# Side-chain recognition between a minibinder and an MmcQ-like protein

The target is an MmcQ-like protein from Bacillales. Its binding site is formed by two helical stretches and a loop, where nonpolar side chains lie among acidic and other polar ones.

Target sequence: MVTTDDVRDLALSLSETEEHEHLGKLSFRVRNKIFAVIQPDGVSVAMKTTHDNREAYTSIAPEVFRVPDSFAKLSFMMVRIDRINQKEFGDLLIQAWKLVSPKKLVKAYSESCNR

Starting minibinder, 94 residues: MTLYEELLAFLAGAHKNMGLSLRQLVEVLVVFKRVSKGELNKKQASKALKKLVKKFKNDFKTAKNYRDFAKTLKEFLKQFVEEAKRKGAYSGNQ

Predicted structure:
Amino acid sequence: MVTTDDVRDLALSLSETEEHEHLGKLSFRVRNKIFAVIQPDGVSVAMKTTHDNREAYTSIAPEVFRVPDSFAKLSFMMVRIDRINQKEFGDLLIQAWKLVSPKKLVKAYSESCNR
Amino acid sequence: MTLYEELLAFLAGAHKNMGLSLRQLVEVLVVFKRVSKGELNKKQASKALKKLVKKFKNDFKTAKNYRDFAKTLKEFLKQFVEEAKRKGAYSGNQ
């Protein structure tokens, strides 16, 4: 349902997001802090999250969300974008962007959406 | 089925049938997990759940879904608190 082009388009629509390519991975960052990384397989995106939230997401929808062993000490989870709808993915990506963004940027975003 | 698994099944149903998003269900589940860890007592968890459900009010498909969801969470909270007490999660924190 969600393509890598959809991920790229949505990520770049978020304020101060910069795209970086490295070794077949496409990362999205705010002030050099990564919030999403499209994996080389074209169906997985590593997403910034909290440990409590990723535990809950993997419990509710383990077919969509997983935590690879290499992520154990990171605040990221792996998302199958071919198994999630665009609305749910968009919500996750915005939350990931908020987690790495300065408070002023997040506040400006929230105020623009309330109208 | 464990109490936790029963809650997960209920939340999956709310996603499918009541119009709530995965993110909204995760917010609810996190409160219950904190109860299980003894981090929230019944009064604190009840207040947090009421605040969340009120925040979600306009996202429910019907007013009946809103009321049923709130009632069912209250029932689950009683059971989660009882289980946490039986497991001693509060004994060092009270």

One side of the site runs from target D52 to F65, and the other includes target E88, D91, L92 and Q95. The binder meets this surface mainly through helix 2, with helix 1 alongside. Each round changes the current lead, meaning the best design so far. All structures and outcomes here come from prediction rather than measurement.

## Round 1: K33->M

The predicted affinity conferred by K33->M far exceeds that of the starting design. Binder K33, in helix 2, rests against target E55 and forms a salt bridge with it. Methionine gives up the charge, stays against E55 and also reaches target A56. Nonpolar coverage may be worth more here than an ion pair that must compete with water. This variant becomes the current lead.

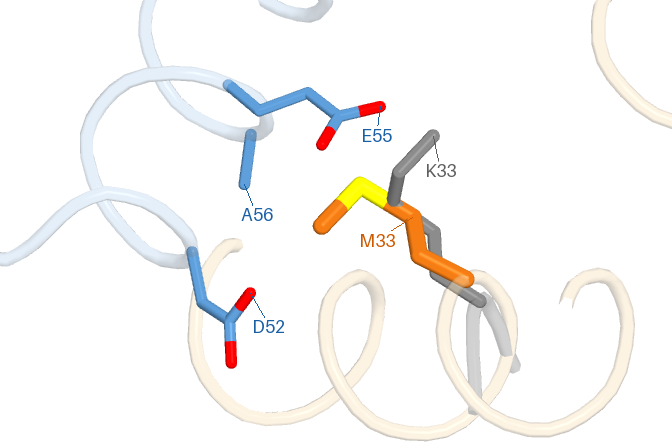
K33->M beside target D52, E55 and A56, with the old side chain in gray, the new one in orange and target residues in blue. Only one of the repeated predictions is pictured each time, with dashes for its possible hydrogen bonds; the text counts only contacts that most of the models share.

## Round 2: V30->Q

V30->Q appears to impair modelled binding. Binder V30, in helix 2, lies against target D52, whereas glutamine hydrogen bonds to target N53 and touches A56. Meanwhile, binder V26 loses its packing against target N53, as does binder Y4 against target S59. The new hydrogen bond seems not to repay these losses, and valine stays.

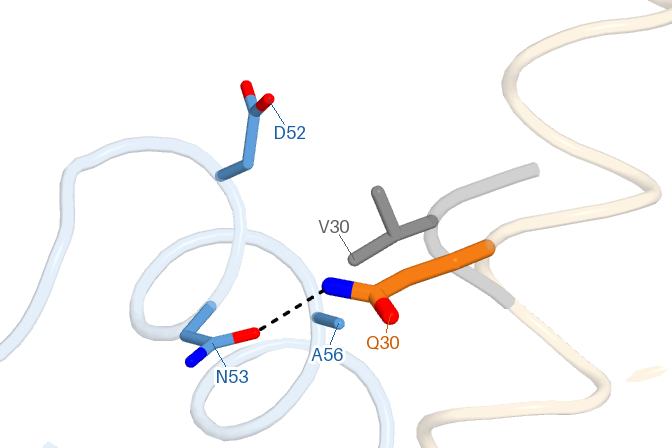
V30->Q with target D52, N53 and A56.

## Round 3: L25->Y

L25->Y, compared with the current lead, is predicted to reduce affinity. Binder L25, in helix 2, only grazes target I60. Tyrosine packs against it, and binder L22 gains contact with target Y57 and I60, but binder E39 comes near the similarly charged target D52. The ring may shift the binder unfavorably despite the added contact. The change is dropped.

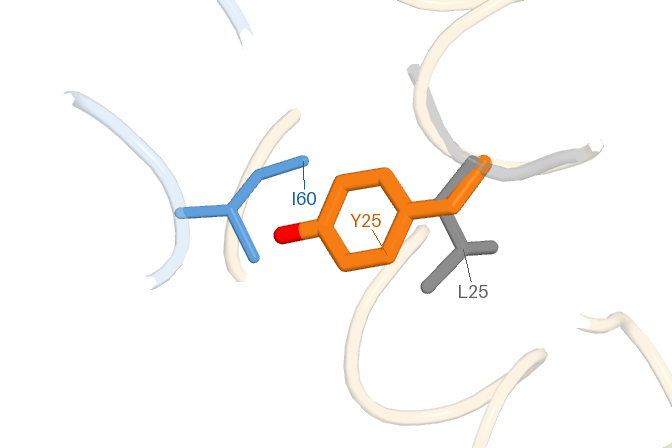
L25->Y beside target I60.

## Round 4: L29->Q

The expected effect of L29->Q on affinity is detrimental. Binder L29, in helix 2, covers target A56 and I60. Glutamine stays on A56 and hydrogen bonds to its backbone, but leaves I60. Binder L8 picks up contact with that isoleucine, while binder Y4 no longer packs against target S59. An amide is probably a poor partner for this nonpolar patch, and leucine is retained.

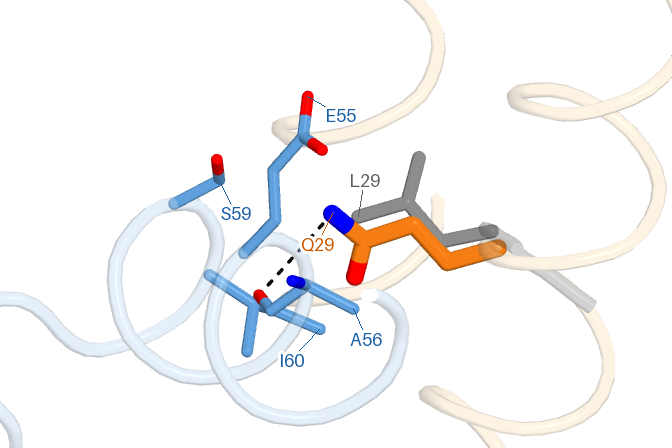
L29->Q with target E55, A56, S59 and I60.

## Round 5: L8->F/L29->V

The L8->F/L29->V variant is predicted to bind more loosely than the current lead. In binder helix 1, phenylalanine keeps the contact of L8 with target S59 and adds I60. In helix 2, valine touches target A56 and I60 just as L29 does. Binder Y4, however, loses both its hydrogen bond and its packing with target S59. That may explain the decline, though neither change can be blamed alone. Neither is kept.

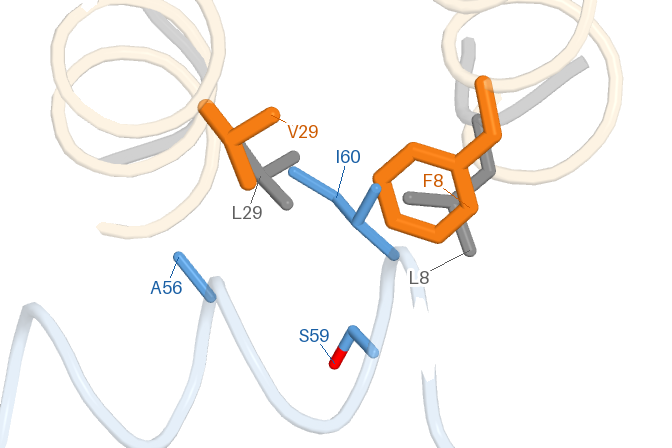
L8->F/L29->V with target A56, S59 and I60.

## Round 6: V26->L

The computed affinity conferred by V26->L falls far below that of the current lead. Binder V26, in helix 2, nestles against target N53, A56 and Y57. The leucine variant cannot be placed reliably on the target, so there are no new contacts to interpret. One plausible reading is that the space fits valine and little more. The lead is unchanged.

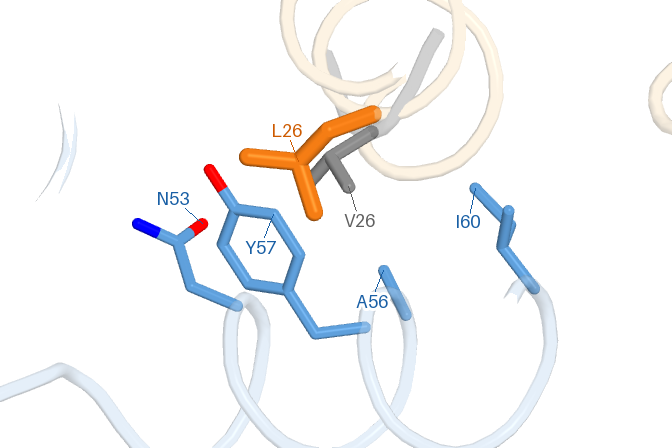
V26->L with target N53, A56, Y57 and I60.

## Round 7: R23->M

R23->M appears to improve predicted binding. Binder R23, in helix 2, leans on target Q95 and forms no salt bridge despite the acids nearby. Methionine keeps that contact and extends to target D91 and L92, while binder K37 gains a salt bridge with target D52. A flexible, uncharged chain probably settles against L92 more readily than a strongly hydrated guanidinium group. The change joins M33 in the current lead.

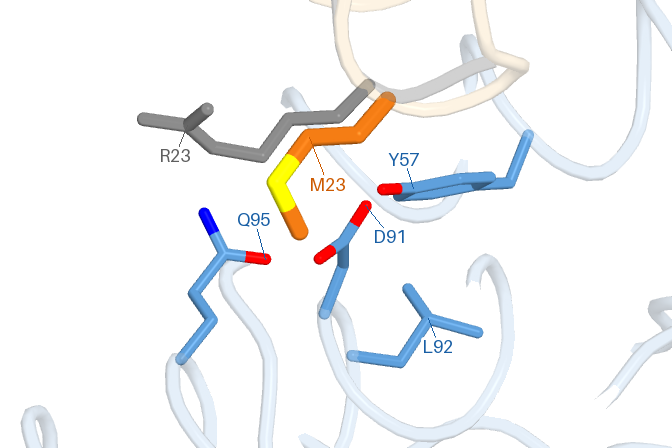
R23->M with target Y57, D91, L92 and Q95.

## Round 8: L22->K

L22->K, compared with the current lead, is predicted to reduce affinity sharply. Binder L22, in helix 2, sits against target F65 and E88, with a backbone hydrogen bond to E88. Lysine keeps the E88 contacts, adds a salt bridge there and touches target I60 and A61, but abandons F65.

Elsewhere, binder L25 and V26 gain contact with target I60, V26 leaves target N53, binder K37 loses a salt bridge to target E55, and binder E39 approaches target D52. The cost of placing a charge among nonpolar residues likely outweighs the new ion pair. The variant is set aside.

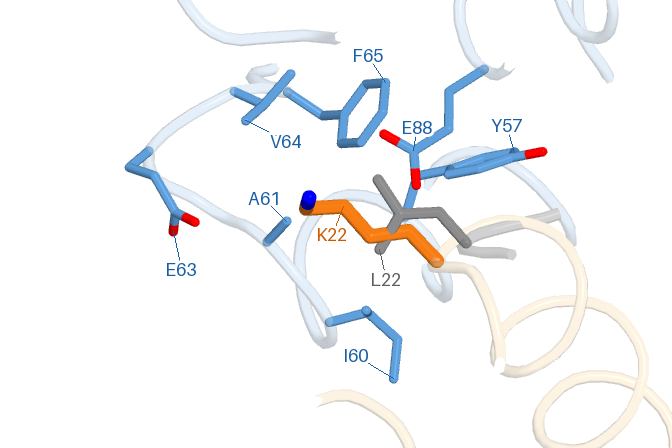
L22->K among target Y57, I60, A61, E63, V64, F65 and E88.

## Round 9: M23->D

The expected effect of M23->D on affinity is strongly detrimental. Where binder M23 spans target D91, L92 and Q95, the short aspartate merely brushes target Y57 and Q95. Neighboring binder L22 gains contact with Y57 but loses its backbone hydrogen bond to target E88. Lost packing is a likely cause, perhaps compounded by bringing a carboxylate toward an acidic surface. Methionine stays.

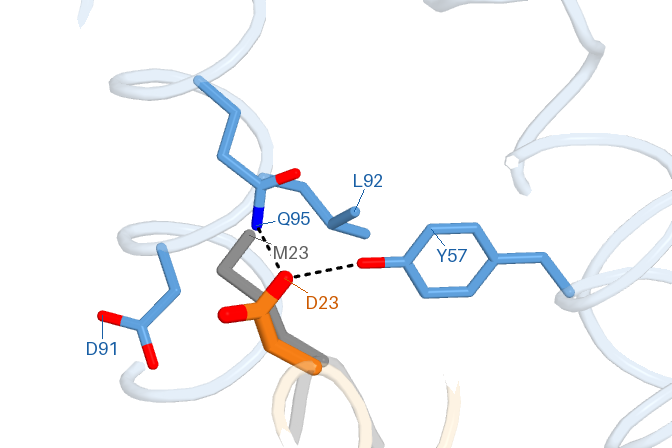
M23->D with target Y57, D91, L92 and Q95.

## Round 10: L22->A

The L22->A variant is predicted to bind far more loosely than the current lead. Alanine touches target Y57 and F65 but lacks the packing and backbone hydrogen bond that leucine makes with target E88.

Binder L11 and A12 now meet target I60, and binder S21 meets target E88. In exchange, binder Y4 loses its hydrogen bond to target S59, and binder L29 and V30 part from target I60 and D52, respectively. This suggests that the binder resettles around a side chain too small for the space. The change is dropped.

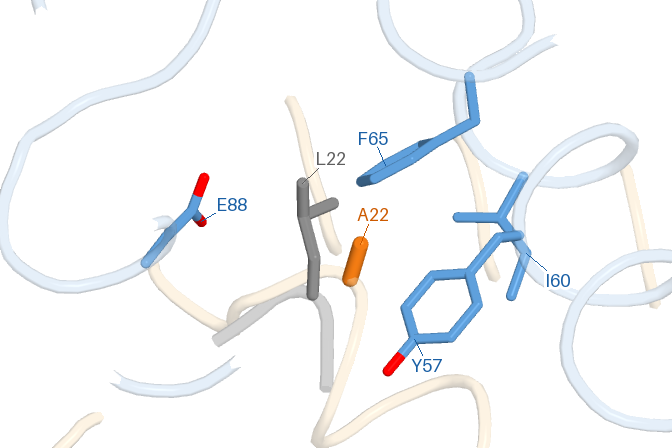
L22->A with target Y57, I60, F65 and E88.

## Round 11: L22->Y/K37->R

The predicted affinity conferred by L22->Y/K37->R exceeds that of the current lead. Binder Y22 preserves the contacts of leucine with target F65 and E88, including the backbone hydrogen bond, and spreads onto target Y57, I60, A61 and V64. Binder S21 also comes to rest on E88. Farther along helix 2, binder K37 pairs with target D52 and E55, whereas arginine pairs only with D52.

An aromatic ring filling a largely nonpolar recess is an attractive explanation, but neither change is tested alone. Both are carried forward in the current lead.

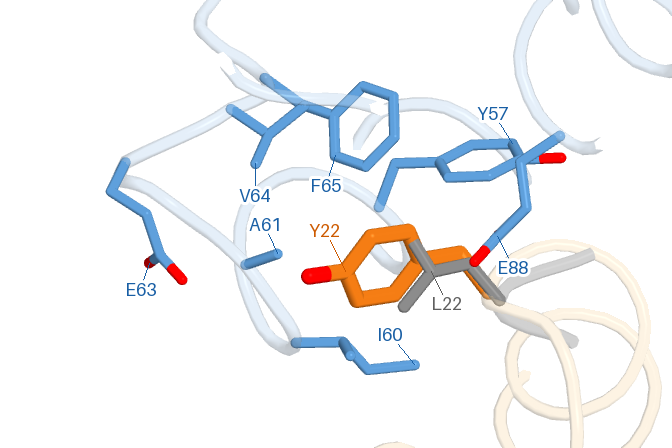
L22->Y among target Y57, I60, A61, E63, V64, F65 and E88.

## Round 12: S21->H

S21->H appears to have little effect on modelled binding. Binder S21, in the loop before helix 2, touches target E88, and histidine reaches target K87 as well. Extra contact with a flexible, charged side chain may be worth little. The lead keeps serine.

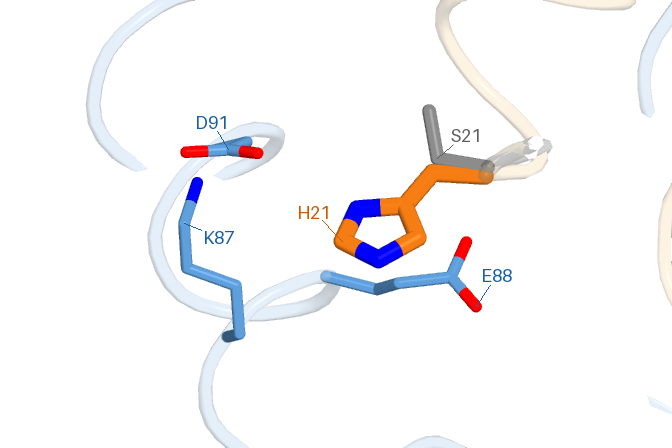
S21->H with target K87, E88 and D91.

## Round 13: L11->A

L11->A, compared with the current lead, is predicted to roughly preserve affinity. Binder L11, in helix 1, scarcely reaches target I60, yet the smaller alanine packs against it, as do binder L8 and L25 in this variant. Binder Y4 loses its hydrogen bond to target S59, and binder Y22 loses contact with target V64. The gains and losses may cancel, and the change is not adopted.

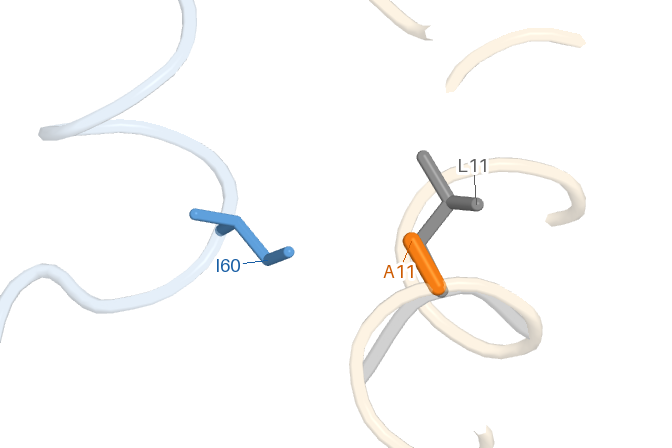
L11->A beside target I60.

## Round 14: Y4->R/V81->I

No appreciable effect on affinity is expected from Y4->R/V81->I. In binder helix 1, arginine hydrogen bonds to target S59 as Y4 does and adds a salt bridge to target E55. Binder L8 gains contact with target I60. Binder position 81, in helix 4, has no persistent contact with the target as either residue. The added ion pair may be too exposed to matter, although the two changes could also offset each other. Neither is kept.

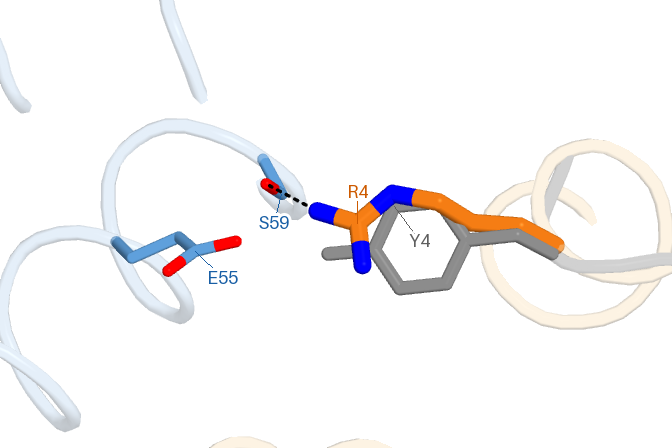
Y4->R with target E55 and S59.

## Round 15: H15->R

The H15->R variant is predicted to bind about on par with the current lead. Binder H15, in helix 1, hydrogen bonds to target E88, and arginine makes a salt bridge instead. Binder L25 gains contact with target I60, while binder E39 nears the like charge of target D52. Either polar partner seems acceptable to E88, and histidine remains.

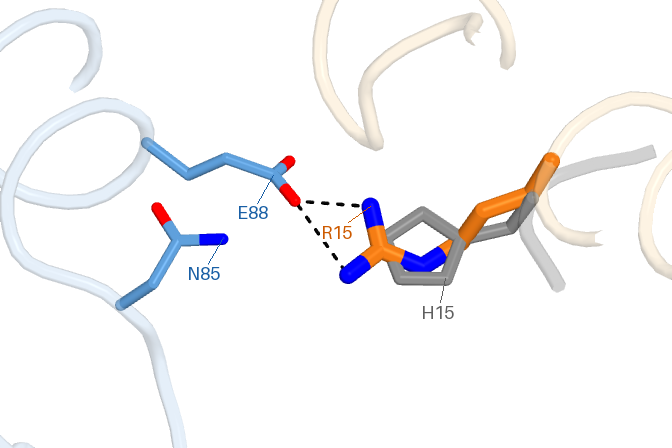
H15->R with target N85 and E88.

## Round 16: V26->W

The computed affinity conferred by V26->W trails that of the current lead by a wide margin. Tryptophan retains the contacts of valine with target N53, A56 and Y57, reaches D52 and hydrogen bonds to N53. Binder Y22 gains contact with target I84, but binder M23 leaves target L92, binder L29 leaves target I60, and binder Y4 loses its hydrogen bond to target S59. The large ring probably props the surfaces apart, consistent with the size limit suggested by leucine. Valine stays.

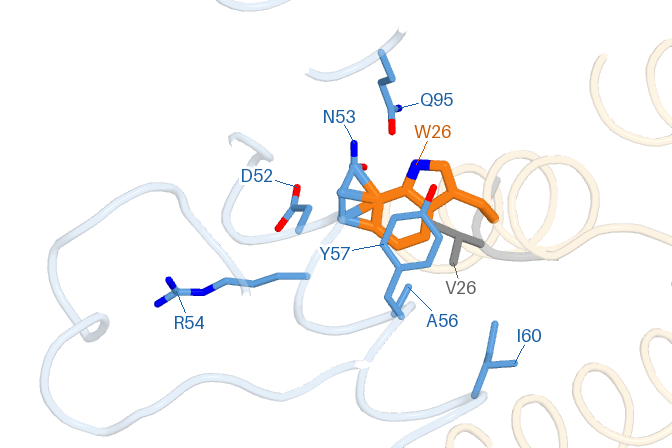
V26->W among target D52, N53, R54, A56, Y57, I60 and Q95.

## Round 17: L25->A

L25->A appears to leave predicted binding about the same. At binder position 25, leucine and alanine alike make only glancing contact with target I60. The leucine side chain therefore seems to contribute little to the interface. With no clear gain from trimming it, the lead is unchanged.

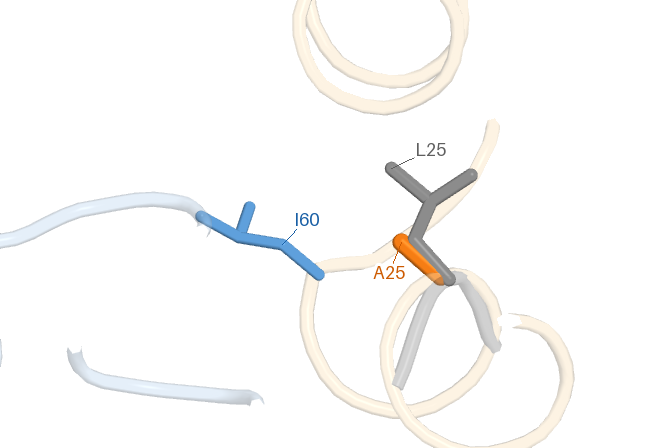
L25->A beside target I60.

## Round 18: L25->F

L25->F, compared with the current lead, is predicted to reduce affinity greatly. Phenylalanine turns the marginal contact of binder L25 with target I60 into packing, but binder L29 loses its own contact with I60. Binder Y22 and S21 also part from target V64 and E88, respectively. Together with the tyrosine and alanine variants, this suggests that the position tolerates a smaller residue, while a ring disturbs the surrounding fit. The change is dropped.

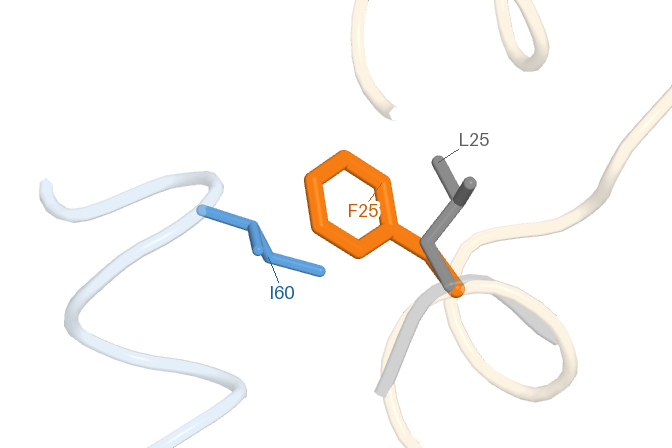
L25->F beside target I60.

## What the target wants from a binder

The best design overall is the lead from round 11, which carries L22->Y/R23->M/K33->M/K37->R. It is predicted to bind far better than the start, and its interface is modelled with confidence.

Final sequence: MTLYEELLAFLAGAHKNMGLSYMQLVEVLVVFMRVSRGELNKKQASKALKKLVKKFKNDFKTAKNYRDFAKTLKEFLKQFVEEAKRKGAYSGNQ

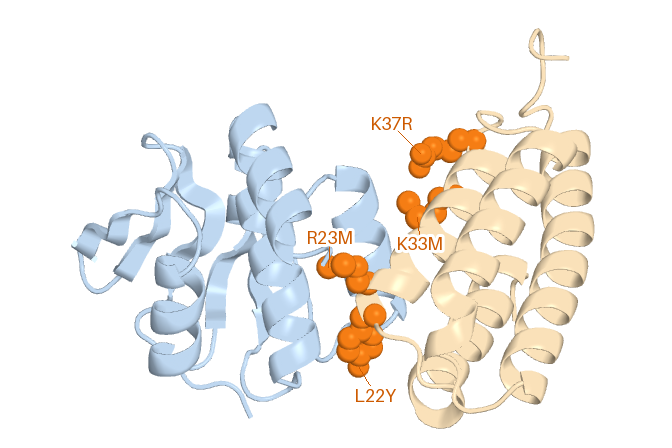
The whole final complex, with the target in pale blue, the binder in pale orange and side chains that differ from the start as orange spheres.

The predictions favor a largely nonpolar face on binder helix 2, even though the site is rich in acids. Binder position 22 calls for a large, uncharged side chain against target F65 and its neighbors, and the best design has tyrosine there, introduced together with R37. Methionine is favored at binder position 23, across target D91, L92 and Q95, and at position 33, over target D52, E55 and A56. Between them, compact binder V26 fits against target N53, A56 and Y57, and binder L29 covers target A56 and I60.

Polar contacts flank this face, with binder Y4, H15 and R37 meeting target S59, E88 and D52, respectively. Variants with new salt bridges from binder positions 4 and 15 bring no predicted gain.

The predictions argue against lysine or alanine at binder position 22, aspartate at 23, aromatic rings at 25, residues larger than valine at 26, and glutamine at 29 or 30. Several of these add local contacts while costing others nearby. The favored side chain is one that fills its own space and lets its neighbors stay seated.